The starting design is a 63-residue minibinder with four helices, set against a conserved domain protein from the Terrabacteria group. Every structure and outcome here comes from computational prediction, not measurement.

Target sequence: MMWVIRAGQNSGFYDKYLRTSRVYIPWDGYKFDLSSIKERADFRAVVEKEKKMDNRTSVSNWAGQLFTFTQEIQTGDYVLIPSKGSRNYCLAKITGAYSFDEKEPDKLYHSRPIEILLKDIPRDIFSQSVIYSLGAFRTIFRAKHEDEIMNTIKKWKEAHR

Starting binder: DDFALMMEIVSEVGGGDDPNAARRVYRRARRRGLSRREARRLLKYIADYYDHWDLEDYIRYYL

Predicted starting complex, target first:
């Protein structure tokens, strides 16, 4: 399975993700451990209380992303991490479980460990349909076209050793 | 607040993953009563939040 996890507003946490070899939920709030929440529906209540939201579509969108990060992503899954300044991606592999640390700097309480596999993958090596699919208005989401993405990266890597 | 409004708009529009996504977000903001200036500012907030390169280009060249 392949996912996209953005490094916050303007990819502001990108260097931190790479430096710490972790991906984070880059949002303020939720200063408590989410690991005991197992159902997508229970995340809706968490969002409603934390953000004081009542728009059902927004609540479902937000809850789905929290559920994905904490419960749906598995060890061994791939992650693409977009960078802003270079218009490129980092390819990583999830290496461990979700964890919560209330003392984490920058209010990045929620994280998962990764192994960095390849950096500086240019956006422009991908087909237009892949580029659009990676542009979803979500911070944490499933990447479409995983097989095409991996094949494109492999060819690029071989050509640019 | 900008965050709540952003979440409503992007959830209603969906996607972000096609060539018309930026235009749909702008049109939705305008339909909610935002002026052109207010809509541009909200779209910049959205583009910054998601690091959304196509939306940044749309704002630069069309707004």
């Amino acid at each position: 399975m392949m996912w996209v996890i953005r490094a916050g507003q303007n990819s502001g946490f990108y260097d931190k993700y790479l430096r710490t070899s972790r991906v984070y939920i880059p949002w303020d709030g939720y200063k408590f451990d989410l690991s005991s929440i197992k159902e997508r529906a229970d995340f809706r209540a968490v969002v409603e209380k934390e953000k004081k939201m009542d728009n059902r579509t927004s609540v479902s969108n937000w809850a789905g992303q929290l559920f994905t990060f904490t419960q749906e992503i598995q060890t061994g899954d791939y992650v693409l991490i977009p960078s802003k300044g270079s218009r490129n991606y980092c390819l990583a592999k999830i290496t461990g479980a979700y964890s919560f640390d209330e003392k984490e700097p920058d209010k990045l309480y929620h994280s998962r460990p990764i192994e960095i596999l390849l950096k500086d993958i240019p956006r422009d090596i991908f087909s237009q349909s892949v580029i659009y699919s990676l542009g979803a208005f979500r911070t944490i989401f499933r990447a479409k076209h995983e097989d095409e993405i991996m094949n494109t990266i492999k060819k690029w890597k071989e050509a640019h050793r | 607040d900008d965050f709540a409004l952003m979440m409503e708009i992007v959830s209603e529009v969906g996607g972000g993953d096609d060539p018309n996504a930026a235009r749909r977000v702008y049109r939705r903001a305008r339909r909610r009563g935002l002026s052109r200036r207010e809509a541009r500012r909200l779209l910049k907030y959205i583009a910054d939040y998601y690091d959304h390169w196509d939306l940044e280009d749309y704002i630069r060249y069309y707004l």

Binder residues Val10, Ala21, Val25, Ile46, Tyr50, His52 and Leu55 gather around target Phe137. The binder's first helix lies along the target from Asn55 to Trp62, while its fourth faces target Lys84, Arg87 and Arg123. Each mutant is made from the reference, the best binder so far, which at first is this design.

## Mutant 1: Gly16Ile

Binder Gly16 sits in a loop, grazing target Tyr132, Gly135, Ala136 and Phe137. Introducing Gly16Ile decreases the predicted affinity for the target. The mutant cannot be placed reliably, so its contacts are unknown. The loop may need glycine's small size or backbone freedom.

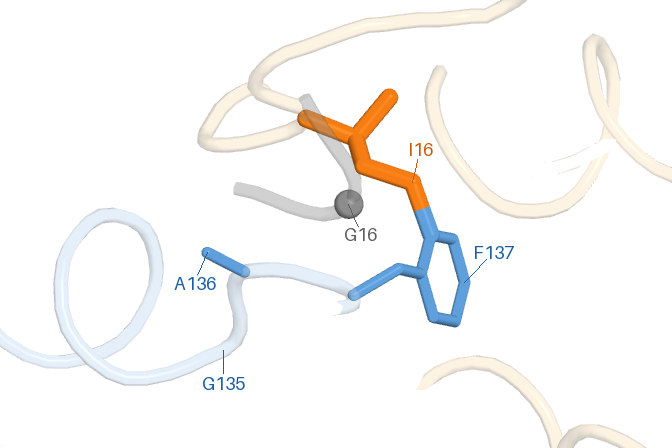
Gly16Ile, with the old residue in gray, the new side chain in orange and target Gly135, Ala136 and Phe137 in blue. The close-ups each come from a single predicted structure, whose polar contacts are dashed; the description keeps to bonds found in a majority of the models.

## Mutant 2: His52Phe

Binder His52, in a loop, rests against target Gly135 and Phe137 and hydrogen-bonds to the Gly135 backbone. Next to the reference, His52Phe is predicted to bind equally well, and it is not kept. Phenylalanine retains only the Phe137 contact. New hydrogen bonds elsewhere, such as binder Glu12 to target Asn55, may offset the loss.

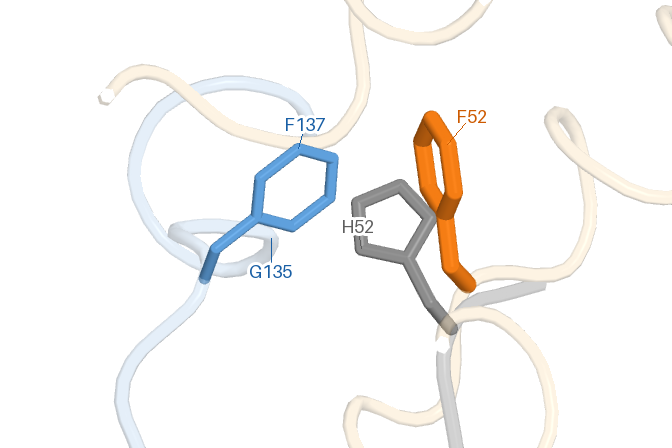
His52Phe beside target Gly135 and Phe137.

## Mutant 3: Glu8Ala

Binder Glu8, in the first helix, touches target Asn55 and hydrogen-bonds through its backbone to target Ser58. The computed affinity of Glu8Ala comes out even with the reference, so glutamate stays. Alanine only brushes those residues, suggesting that the glutamate side chain adds little.

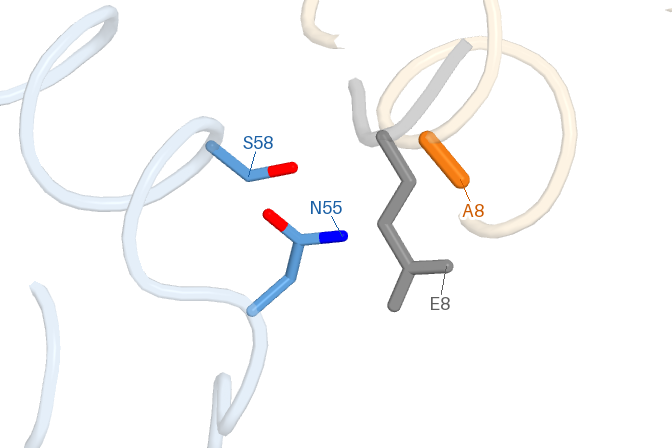
Glu8Ala beside target Asn55 and Ser58.

## Mutant 4: Tyr50Lys

Binder Tyr50, in the third helix, lies against target Phe137 and Arg138, its backbone hydrogen-bonded to target Arg6. In simulations of the complex, Tyr50Lys is predicted to bind less favorably than the reference. Lysine keeps these contacts and also leans on Arg6. The likely cost is trading a broad ring for a flexible, positive chain near arginines.

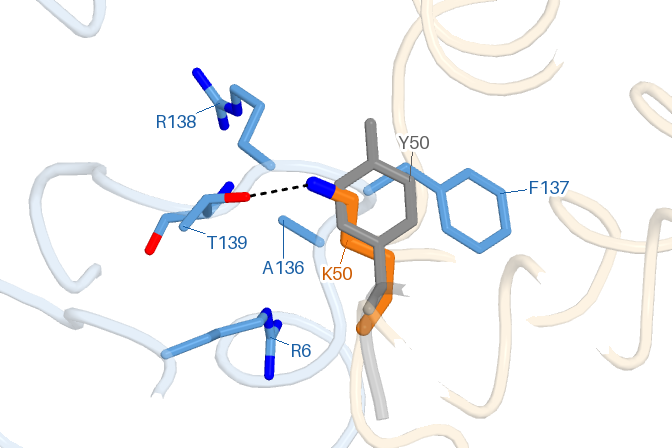
Tyr50Lys with target Arg6, Phe137 and Arg138.

## Mutant 5: Phe3Val

Binder Phe3, early in the first helix, contacts target Trp62. Introducing Phe3Val leaves the predicted affinity essentially unchanged, and the reference stands. Valine still reaches Trp62, so a smaller hydrophobic side chain appears sufficient.

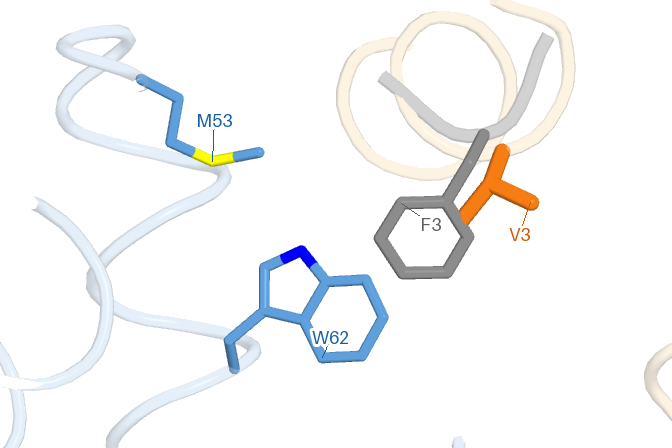
Phe3Val near target Met53 and Trp62.

## Mutant 6: Ala21Tyr

Binder Ala21, in the second helix, touches target Phe137. Next to the reference, Ala21Tyr is expected to bind worse. Tyrosine also touches Phe137, and the contacts do not clearly explain the decline. A large ring may crowd the space around that target residue.

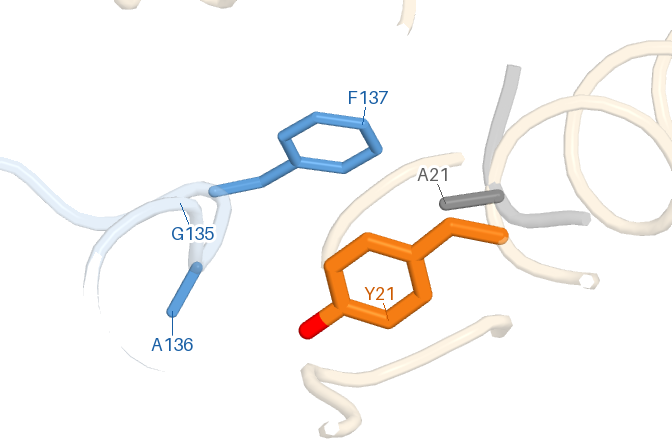
Ala21Tyr with target Gly135, Ala136 and Phe137.

## Mutant 7: Ser11Asn

Binder Ser11, in the first helix, sits against target Thr57 and Ser58 and hydrogen-bonds to target Asn61. The modelled affinity of Ser11Asn comes out ahead, and this mutant becomes the reference. Asparagine stays against Thr57 and Ser58 but bonds to Ser58 in place of Asn61. Its longer amide may suit this polar patch, though a new salt bridge from binder Glu56 to target Arg87 could also contribute.

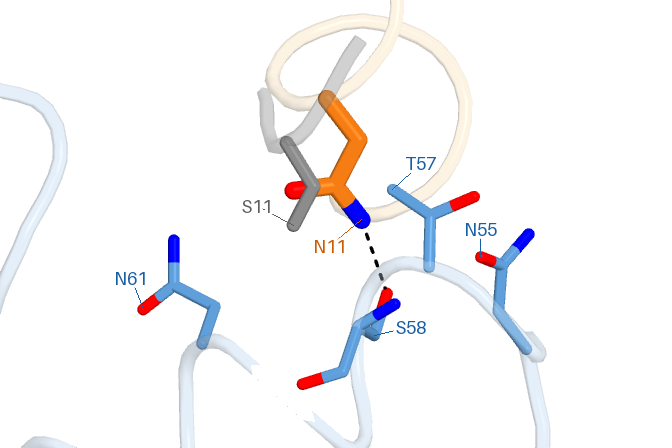
Ser11Asn among target Asn55, Thr57, Ser58 and Asn61.

## Mutant 8: Asp54Leu

Binder Asp54, in the fourth helix, forms a salt bridge with target Arg123 and touches target Tyr132. In the simulated complex, Asp54Leu is computed to bind less favorably than the reference. Leucine keeps the Tyr132 contact but cannot pair with arginine. The binder shifts, and its Phe3 leaves target Trp62, suggesting that the salt bridge helps set the overall orientation.

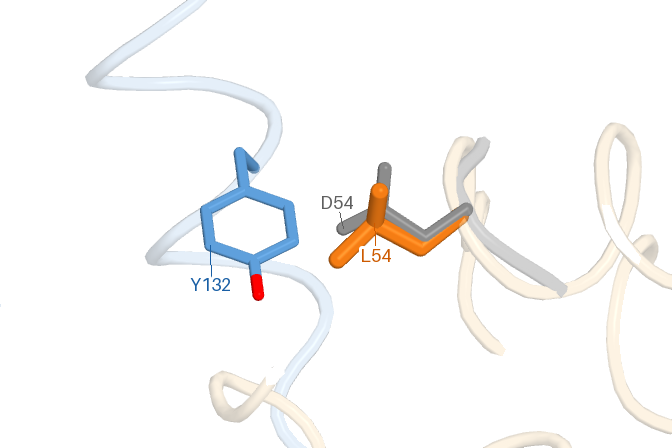
Asp54Leu near target Tyr132, with the old binder laid onto the new pose.

## Mutant 9: Met7Gln

Binder Met7, in the first helix, rests on target Trp62. Met7Gln is predicted to bind about as well as the reference and is not carried forward. Glutamine holds the contact and adds a hydrogen bond to Trp62, which may only repay the cost of taking its amide out of water.

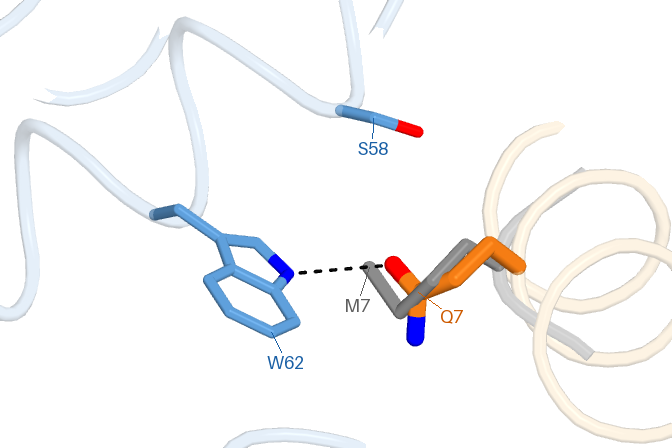
Met7Gln beside target Ser58 and Trp62.

## Mutant 10: Met7Phe

The same binder methionine, lying against target Trp62, now becomes aromatic. The computed affinity of Met7Phe comes out far behind the reference. The new ring meets Trp62, but binder Phe3 loses its own contact there. Since glutamine is tolerated, the position seems to need a slender, flexible chain more than a hydrophobic one.

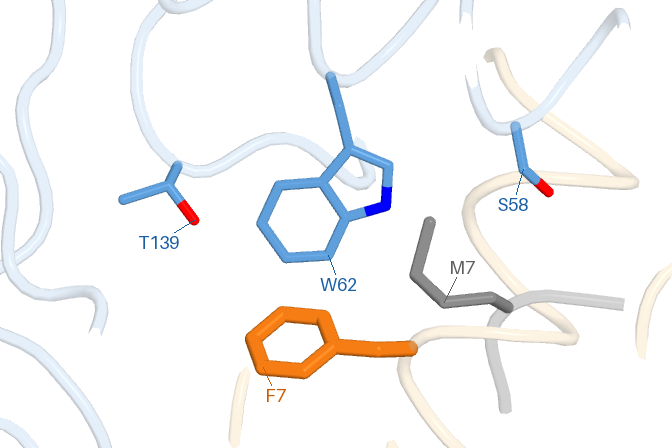
Met7Phe with target Ser58, Trp62 and Thr139.

## Mutant 11: Gly15Asp

Binder Gly15, in a loop, makes a backbone-to-backbone hydrogen bond with target Phe137. In simulations, Gly15Asp is predicted to bind more favorably than the reference, and the new reference is Ser11Asn+Gly15Asp. Aspartate preserves the backbone bond and adds a salt bridge to target Arg138. The gain probably comes from pairing with a charge that glycine cannot reach.

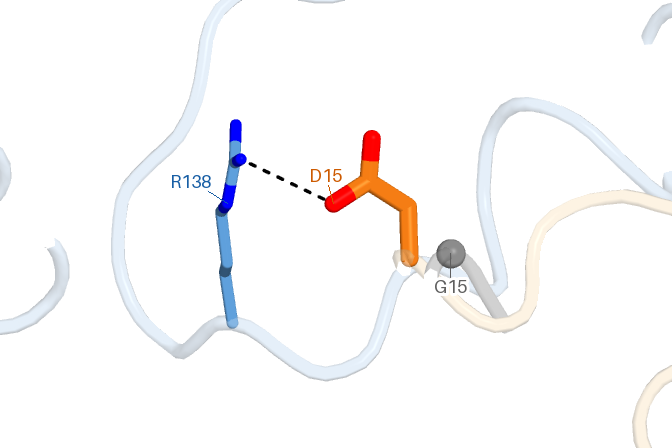
Gly15Asp beside target Arg138.

## Mutant 12: Asp57Thr

Binder Asp57, in the fourth helix, forms a salt bridge with target Arg87. Introducing Asp57Thr sharply decreases the predicted affinity. Threonine finds no lasting partner, the binder shifts, and its Asn11 loses contact with target Thr57 and its hydrogen bond to target Ser58. As at position 54, a charge pair seems to hold distant parts of the interface in register.

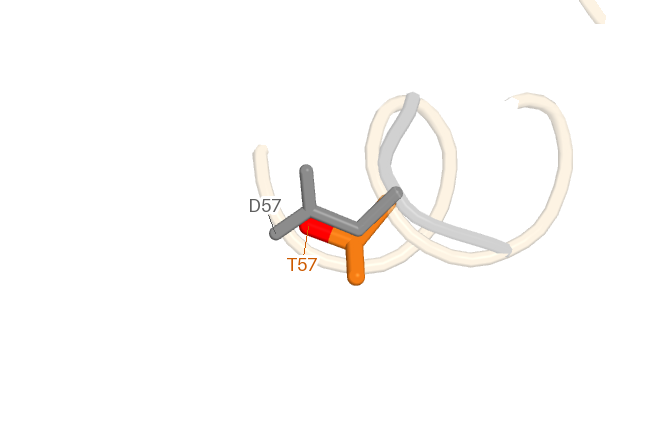
Asp57Thr, with the old binder laid onto the new pose and no target residue close enough to draw.

## Mutant 13: Asp48Glu

Binder Asp48, in the third helix, nestles against target Asn10, shares a backbone hydrogen bond with it and pairs with target Lys84. Next to the reference, Asp48Glu is predicted to bind far worse. Glutamate keeps only the backbone bond, and binder Asp51 loses its salt bridge to target Arg6. The charge is unchanged, so the extra methylene probably misplaces the carboxylate.

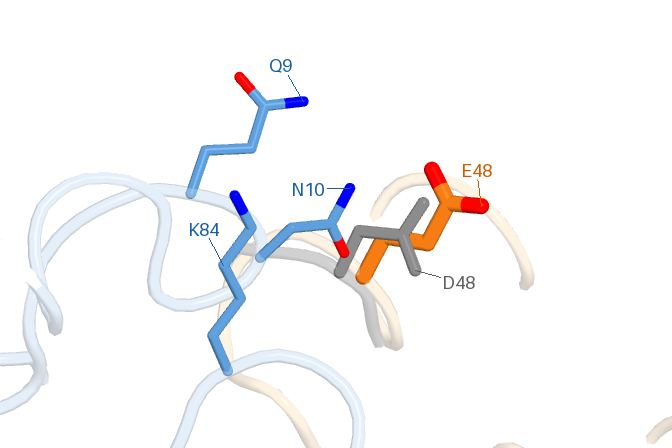
Asp48Glu with target Gln9, Asn10 and Lys84.

## Mutant 14: Asp51Val

Binder Asp51, in a loop, contacts target Arg6, Pro82 and Lys84, with a salt bridge to Arg6 and a hydrogen bond to target Ser11. The modelled affinity of Asp51Val comes out ahead, and the mutation joins the reference. Valine gives up the polar bonds but still lies against Arg6 and Lys84, while binder Trp53 gains contact with Pro82. Fitting against the hydrocarbon stems of these basic residues may be worth more than confining a charge among them.

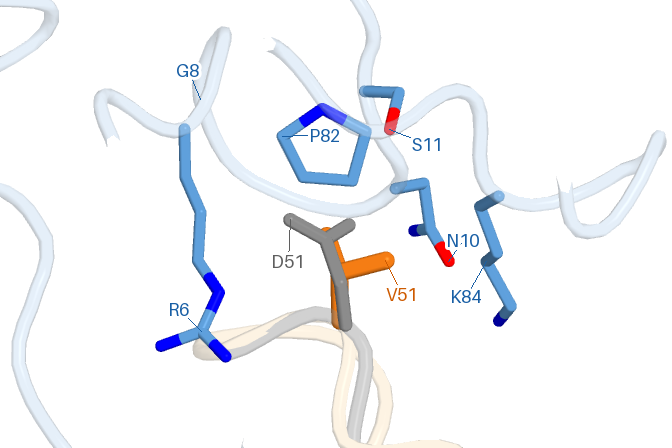
Asp51Val among target Arg6, Ser11, Pro82 and Lys84.

## Mutant 15: Tyr50Met

Binder Tyr50 still meets target Phe137 and Arg138, with its backbone bonded to target Arg6. From the simulated complex, Tyr50Met is expected to bind less favorably than the reference. Methionine keeps the same partners, so these contacts alone do not explain the result. With lysine also falling behind, the aromatic ring itself likely matters.

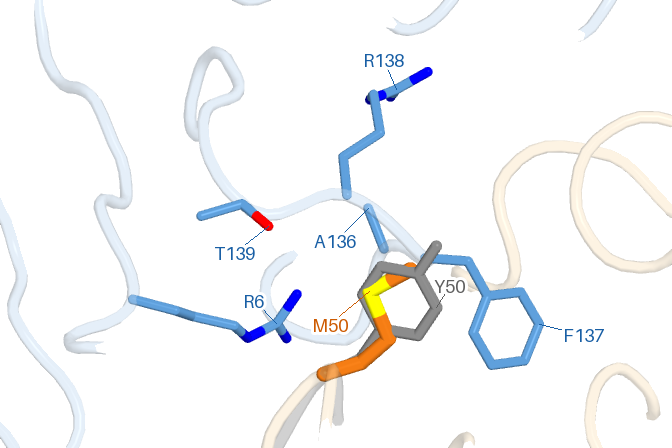
Tyr50Met with target Arg6, Phe137 and Arg138.

## Mutant 16: Pro19Ile

Binder Pro19, in the loop before the second helix, leans on target Tyr132. Introducing Pro19Ile greatly decreases the predicted affinity. Isoleucine makes no stable contact, binder Asp15 loses its backbone bond to target Phe137, and binder Asp17 leaves target Ser133. Proline's rigidity probably keeps this loop in shape.

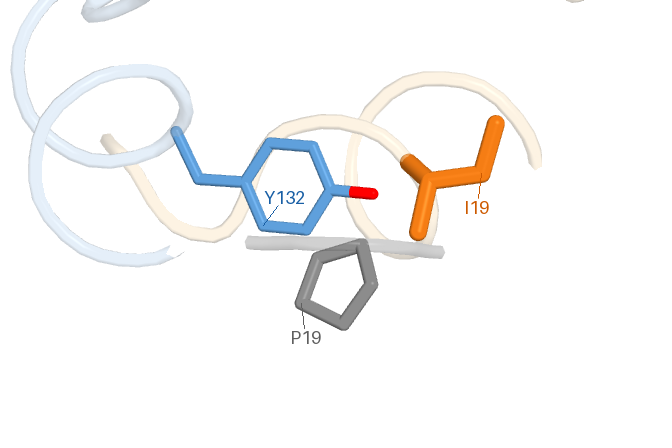
Pro19Ile near target Tyr132.

## The final design

The best design is Ser11Asn+Gly15Asp+Asp51Val. It is predicted to bind far better than the starting binder, and its interface is modelled with confidence.

Final binder: DDFALMMEIVNEVGDGDDPNAARRVYRRARRRGLSRREARRLLKYIADYYVHWDLEDYIRYYL

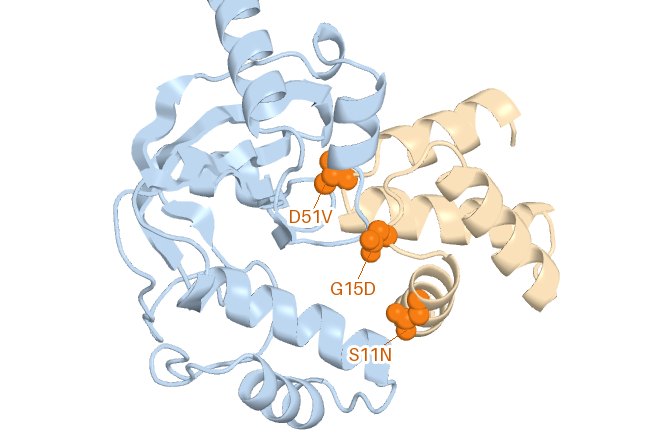
The whole final complex, with the target pale blue, the binder pale orange and the side chains of Ser11Asn+Gly15Asp+Asp51Val as orange spheres.

## What this target wants

The predictions favor a largely hydrophobic cradle around target Phe137, built from binder Val10, Val25, Ile46, Tyr50, His52 and Leu55. Tyrosine is preferred at binder position 50, while histidine or phenylalanine serves at 52. The nearby binder loop does best with Gly16 and Pro19, followed by a small residue at 21.

Around this core, they favor acids matched to the target's basic residues: binder Asp15 with target Arg138, Asp48 with target Lys84, Asp54 with target Arg123 and Asp57 with target Arg87. Binder position 51 is the exception, where valine is predicted to outperform an aspartate that forms a salt bridge. Along the binder's first helix, asparagine suits position 11 and a slender, flexible chain suits 7, while 3 and 8 tolerate smaller residues.

The changes predicted to weaken binding, and so to avoid, are added bulk at binder positions 16 and 21, phenylalanine at 7, loss of the ring at 50 or the proline at 19, a longer acid at 48, and removal of the charge at 54 or 57.